The starting design is a helical minibinder of 86 residues, and its target is a bacterial DUF1905 domain-containing protein. The binder lays its second helix across the target's strands and adjoining loops, with its first helix alongside one loop. All structures and binding outcomes here are computed from predicted complexes, not measured.

Target sequence: MRYNLRGKVWIYPGEAAWRFVNVSKQAARDIKENFGDSRRGFGSIPVTVKVGKTIWNTSIFPDSRSGTYLLPLKKEVRVEEGILAGKQLRYALTIRT

Starting binder: GEEEEEEKKRWKKLLKQVRKIGKRVAKYAEDEFDAIEIFIYLVNLLYEPKTPKERKKAAKKVRRILKILEKKLKKAEEEAEEEEEE

On helix 2, the binder's Ile36, Phe39 and Ile40 meet a patch formed by the target's Tyr12, Trp18, Phe20 and Phe61, while the binder's Asn44 hydrogen-bonds to the target's Pro62 backbone and Ser64. On helix 1, Arg19, Lys20 and Lys23 face the target loop from Pro13 to Ala16. Each candidate is compared with the baseline, the best design so far.

## Candidate 1: position 41

The predicted affinity conferred by mutating tyrosine 41 to phenylalanine about equals that of the baseline. Both rings rest against the target's Phe42, so the hydroxyl appears dispensable. The baseline stays.

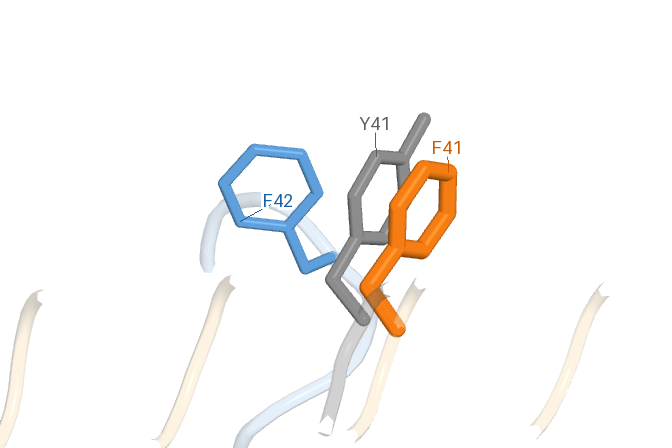
Tyrosine 41 to phenylalanine beside the target's Phe42, with the old side chain gray, the new one orange and target residues blue. Only one of the repeated predictions is pictured each time, with dashes for its possible hydrogen bonds; some don't hold up in repeat predictions, and the text doesn't count them.

## Candidate 2: positions 20 and 37

With lysine 20 changed to arginine and glutamate 37 to methionine, modelled recognition of the target is intact. Arg20 only grazes the target's Glu15, which lysine lay against. Met37 meets the target's Phe42 and Phe61 as glutamate did, so a greasier side chain brings no evident benefit in this pairing. Neither mutation is kept.

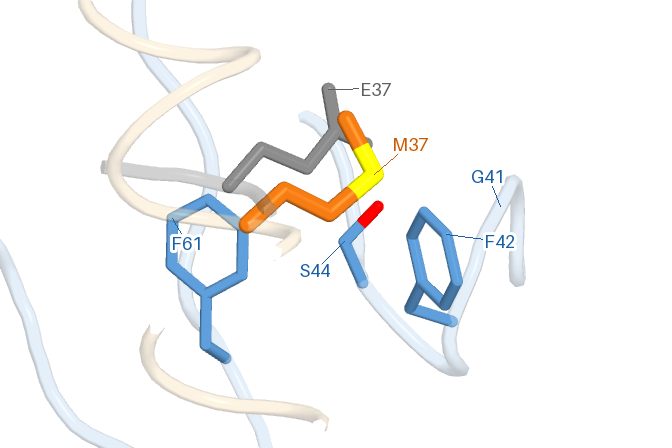
Glutamate 37 to methionine near the target's Phe42 and Phe61.

## Candidate 3: positions 37 and 39

The variant with glutamate 37 to aspartate and phenylalanine 39 to valine is predicted to bind better. Both side chains shrink yet keep their target partners: Phe42 and Phe61 for Asp37, Tyr12 and Trp18 for Val39. The binder's Arg19 trades the target's Gly14 and Glu15 for Tyr12. Less bulk may let helix 2 settle more comfortably, though neither mutation can be credited alone. Both enter the baseline.

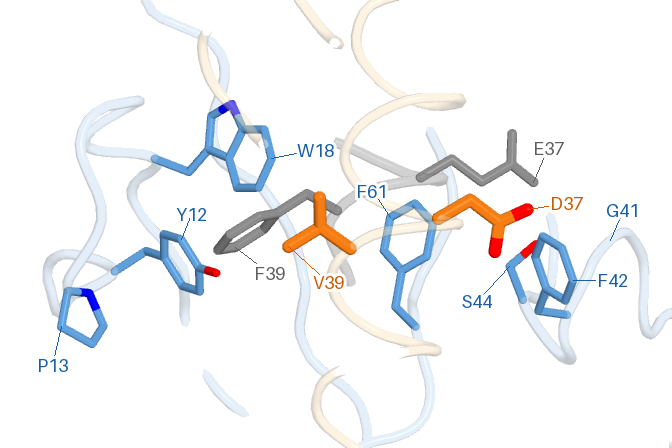
Glutamate 37 to aspartate and phenylalanine 39 to valine, with the target's Tyr12, Trp18, Phe42 and Phe61.

## Candidate 4: positions 23 and 36

When you mutate lysine 23 to tyrosine and isoleucine 36 to glutamine, predicted affinity falls sharply. No reliable binding arrangement emerges. Lys23 lay against the target's Glu15 and Ala16, and Ile36 among its Trp18, Phe20, Phe61 and Pro72. A polar amide in that nonpolar cluster is a plausible cause, but the tyrosine may contribute. The baseline stands.

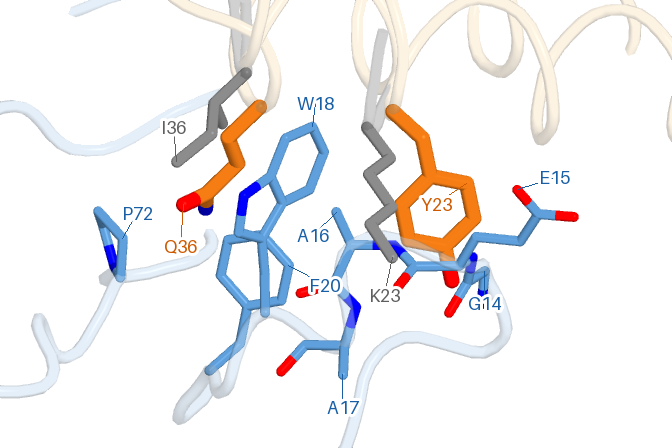
Isoleucine 36 to glutamine and lysine 23 to tyrosine, laid onto the baseline's pose near the target's Glu15, Trp18 and Phe20.

## Candidate 5: position 43

With valine 43 mutated to arginine, the binder is expected to grip the target better. Valine hardly reached the target's Tyr12, whereas arginine extends to form a salt bridge with its Asp63 and lies along its Arg65. The new charge pair presumably outweighs repulsion between the arginines. Arg43 is carried forward.

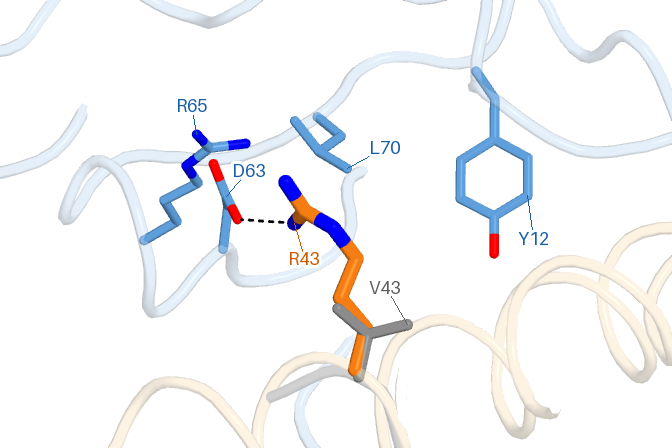
Valine 43 to arginine with the target's Tyr12, Asp63 and Arg65.

## Candidate 6: position 37

The computed affinity conferred by aspartate 37 to tyrosine trails the baseline's by a wide margin. In the current baseline, Asp37 hydrogen-bonds to the backbone of the target's Phe42. Tyrosine still touches Phe42 and Phe61 but loses that bond, and the binder's Ile36 leaves the target's Pro72, suggesting that the ring displaces the helix. Aspartate stays.

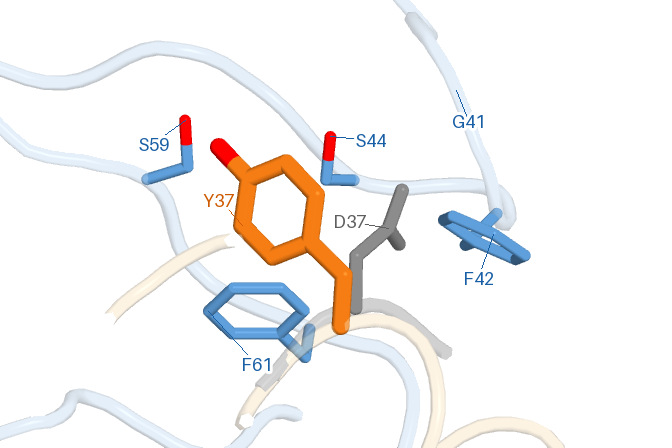
Aspartate 37 to tyrosine beside the target's Phe42 and Phe61.

## Candidate 7: position 33

In the phenylalanine 33 to tryptophan variant, predicted recognition is essentially unchanged. The larger ring keeps the target's Thr58 and swaps Phe61 for Pro72, apparently an even exchange. The baseline retains Phe33.

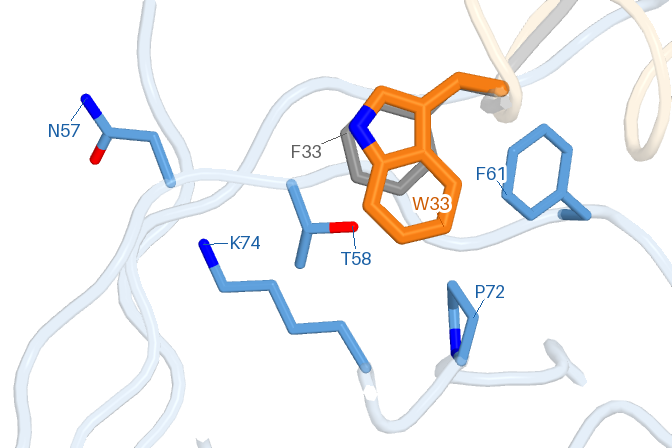
Phenylalanine 33 to tryptophan near the target's Thr58, Phe61 and Pro72.

## Candidate 8: position 37

The aspartate 37 to tryptophan variant is predicted to bind far worse. Tryptophan adds contact with the target's Gly41, but the bond to its Phe42 backbone disappears and the binder's Ile36 again loses Pro72. Since glutamate and methionine fitted earlier designs, ring bulk may matter as well as the missing bond. The mutation is dropped.

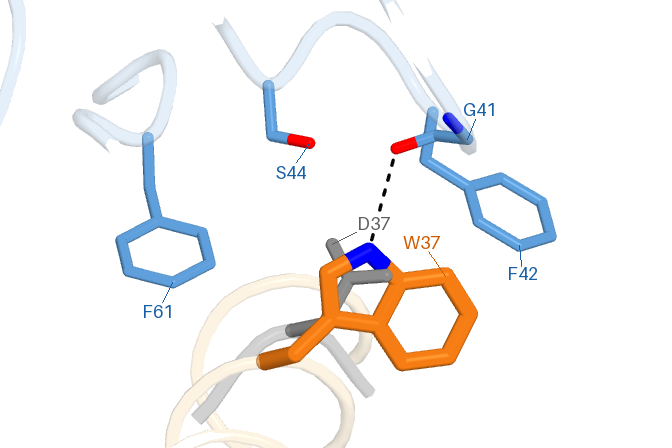
Aspartate 37 to tryptophan with the target's Gly41, Phe42 and Phe61.

## Candidate 9: position 39

When you change valine 39 to tyrosine, expected affinity drops steeply. Valine sat against the target's Trp18, and the variant has no dependable docked structure. Phenylalanine fitted here originally, so size alone is an incomplete explanation: perhaps the hydroxyl is unwelcome, or the updated interface has less room. Val39 remains.

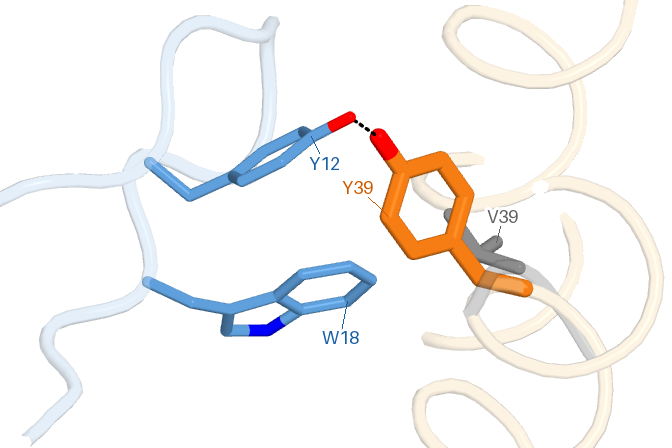
Valine 39 to tyrosine beside the target's Tyr12 and Trp18.

## Candidate 10: position 36

With isoleucine 36 mutated to arginine, the binder's modelled grip is much weaker. The prediction no longer places it with any certainty. Burying a charge among the target's Trp18, Phe20, Phe61 and Pro72 is likely costly, consistent with the glutamine candidate. Ile36 stays.

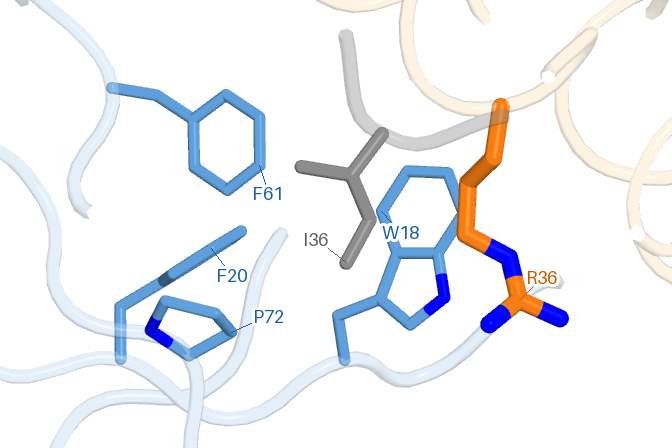
Isoleucine 36 to arginine, laid onto the baseline's pose among the target's Trp18, Phe20, Phe61 and Pro72.

## Candidate 11: positions 33 and 37

The predicted affinity conferred by phenylalanine 33 to valine plus aspartate 37 to tyrosine is far below the baseline's. Val33 keeps the target's Phe61 but loses Thr58, and Tyr37 again lacks the backbone bond. Tyrosine alone causes a large predicted loss, so all we learn of valine is that it offers no rescue. Neither is kept.

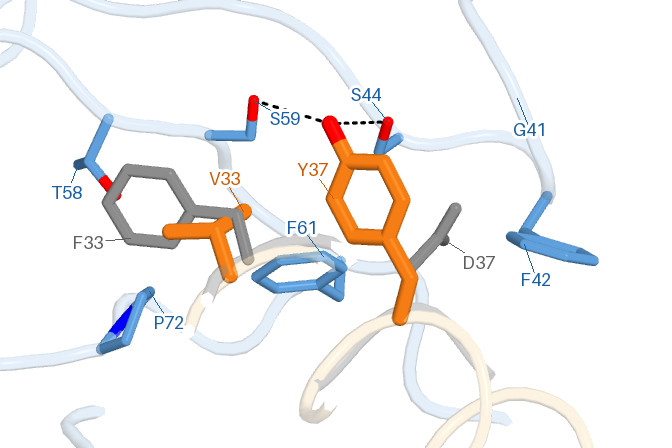
Aspartate 37 to tyrosine and phenylalanine 33 to valine, with the target's Phe42, Thr58 and Phe61.

## Candidate 12: positions 22 and 23

In the variant with glycine 22 to methionine and lysine 23 to alanine, computed recognition is much poorer. Gly22 lay just within reach of the target's Ala16 and Trp18, while methionine only brushes Tyr12. Ala23 gives up lysine's contacts with the target's Glu15 and Ala16. Crowding at 22, lost reach at 23, or both could loosen helix 1. The baseline is unchanged.

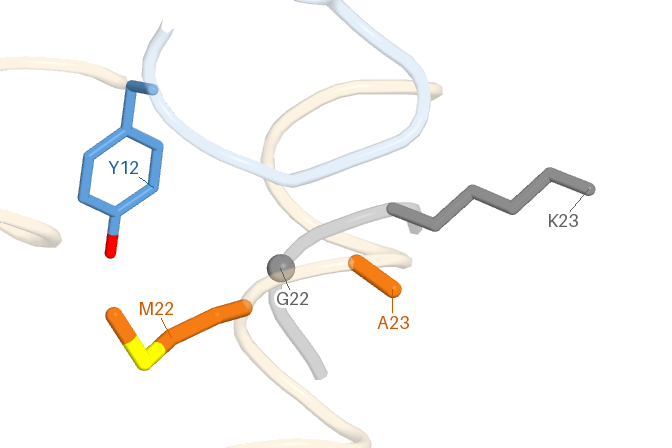
Lysine 23 to alanine and glycine 22 to methionine near the target's Tyr12, with the old binder laid onto the new pose.

## Candidate 13: positions 36 and 47

The variant with isoleucine 36 to tryptophan and tyrosine 47 to glutamine binds far worse, the prediction suggests. No trustworthy complex is found. Tryptophan is hydrophobic but may overfill isoleucine's site, and glutamine removes the ring that lay against the target's Arg65. Their effects cannot be separated, and both are discarded.

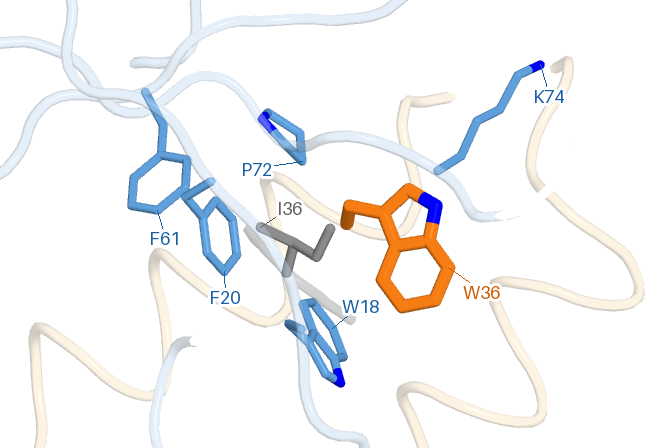
Isoleucine 36 to tryptophan among the target's Trp18, Phe20, Phe61 and Pro72.

## Candidate 14: position 23

When you mutate lysine 23 to arginine, predicted affinity holds. Arginine loses the target's Ala16 but stays against its acidic Glu15, suggesting that either long, positive side chain serves. The baseline keeps lysine.

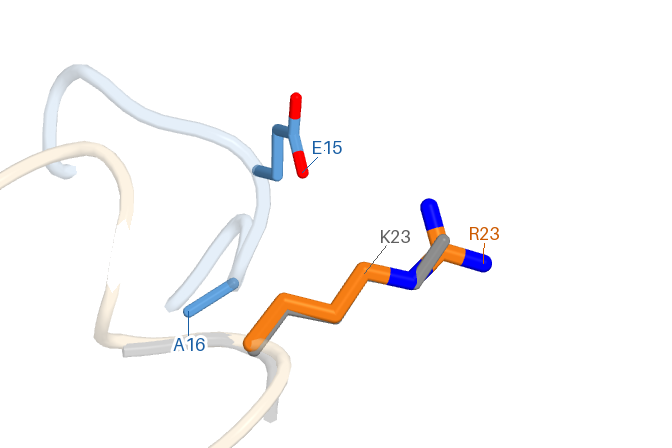
Lysine 23 to arginine beside the target's Glu15 and Ala16.

## Candidate 15: positions 22 and 41

With glycine 22 to alanine and tyrosine 41 to histidine, the binder grips better in the model. Alanine's methyl group settles against the target's Trp18, which glycine scarcely touched, and histidine keeps tyrosine's contact with Phe42. The binder's Arg19 and Val39 both gain contact with the target's Tyr12. Alanine may fill a small gap and steady the helix, but histidine could share the credit. Both join the baseline.

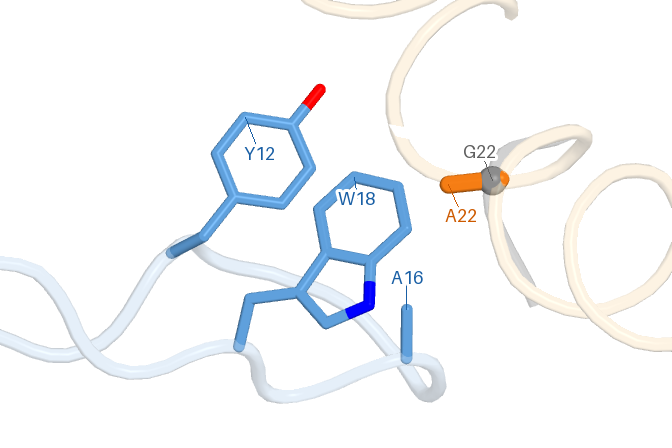
Glycine 22 to alanine with the target's Tyr12, Ala16 and Trp18.

## Candidate 16: positions 19 and 47

The expected affinity conferred by arginine 19 to lysine with tyrosine 47 to phenylalanine falls well short of the baseline's. Arginine lay against the target's Tyr12 and Pro13, whereas lysine only skims Pro13. Phe47 keeps the target's Arg65 but loses Ser64, and the binder's Glu48 loses its hydrogen bond to that serine. Arginine's flat guanidinium, tyrosine's hydroxyl, or both seem to matter. Neither mutation is adopted.

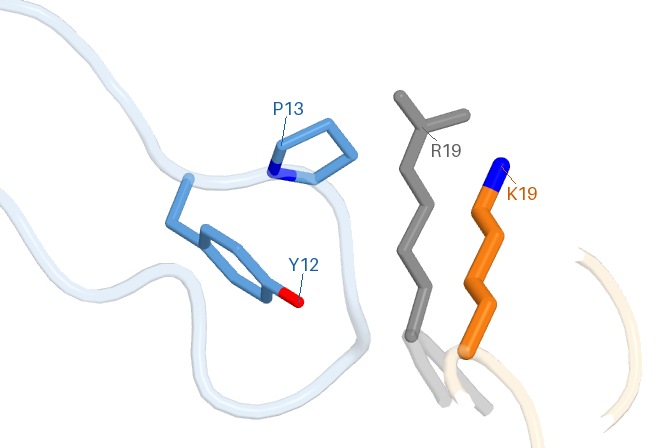
Arginine 19 to lysine beside the target's Tyr12 and Pro13.

## Candidate 17: positions 35 and 48

In the variant with alanine 35 to leucine and glutamate 48 to valine, predicted recognition is far poorer. Ala35 fitted against the target's Trp18, but leucine makes no stable target contact, and the binder's Glu32 loses its hydrogen bond to Trp18. Valine cannot replace Glu48's hydrogen bond to the target's Ser64. Either disruption could be responsible, and the baseline stands.

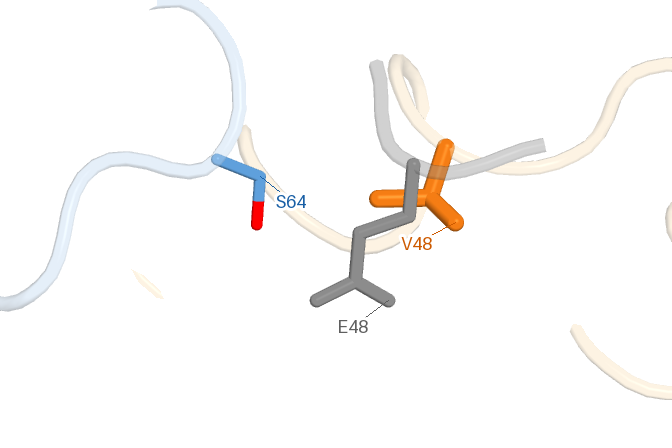
Glutamate 48 to valine beside the target's Ser64.

## The resulting design

The best design is candidate 15: GEEEEEEKKRWKKLLKQVRKIAKRVAKYAEDEFDAIDIVIHLRNLLYEPKTPKERKKAAKKVRRILKILEKKLKKAEEEAEEEEEE

It differs from the start at Ala22, Asp37, Val39, His41 and Arg43. It is predicted to bind far better than the starting design, with a confidently modelled interface.

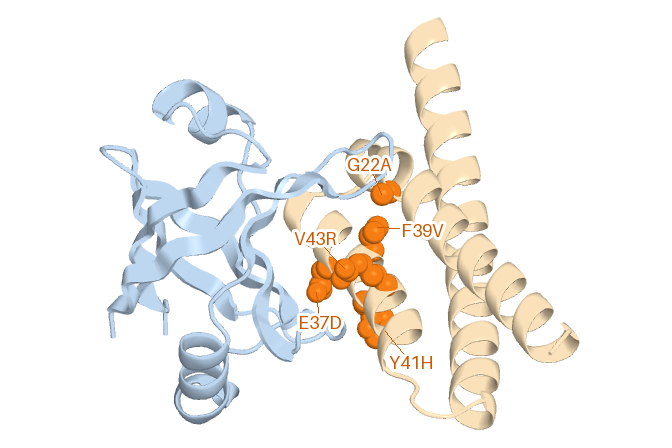
The final complex, with the target pale blue, the binder pale orange and side chains that differ from the start as orange spheres.

The predictions favor a snug nonpolar center, with the binder's Ile36 among the target's Trp18, Phe20, Phe61 and Pro72, and Ile40 nearby. Small binder residues at 22, 35 and 39 appear to suit the target's Trp18, though each was varied mostly or wholly alongside other mutations. Aspartate at 37 bonds to the target's Phe42 backbone, and different rings are tolerated at binder positions 33 and 41.

Around that center, they favor arginine at 43 for the target's Asp63, and retaining Asn44, Tyr47 and Glu48 by its Ser64. On helix 1, they support keeping Arg19 against the target's Tyr12 and Pro13, and lysine or arginine at 23 by its Glu15. They argue against charge at 36, large rings at 37 and tyrosine at 39 and, less certainly, against polar or oversized residues at 36 and added bulk beyond alanine at 22 or 35.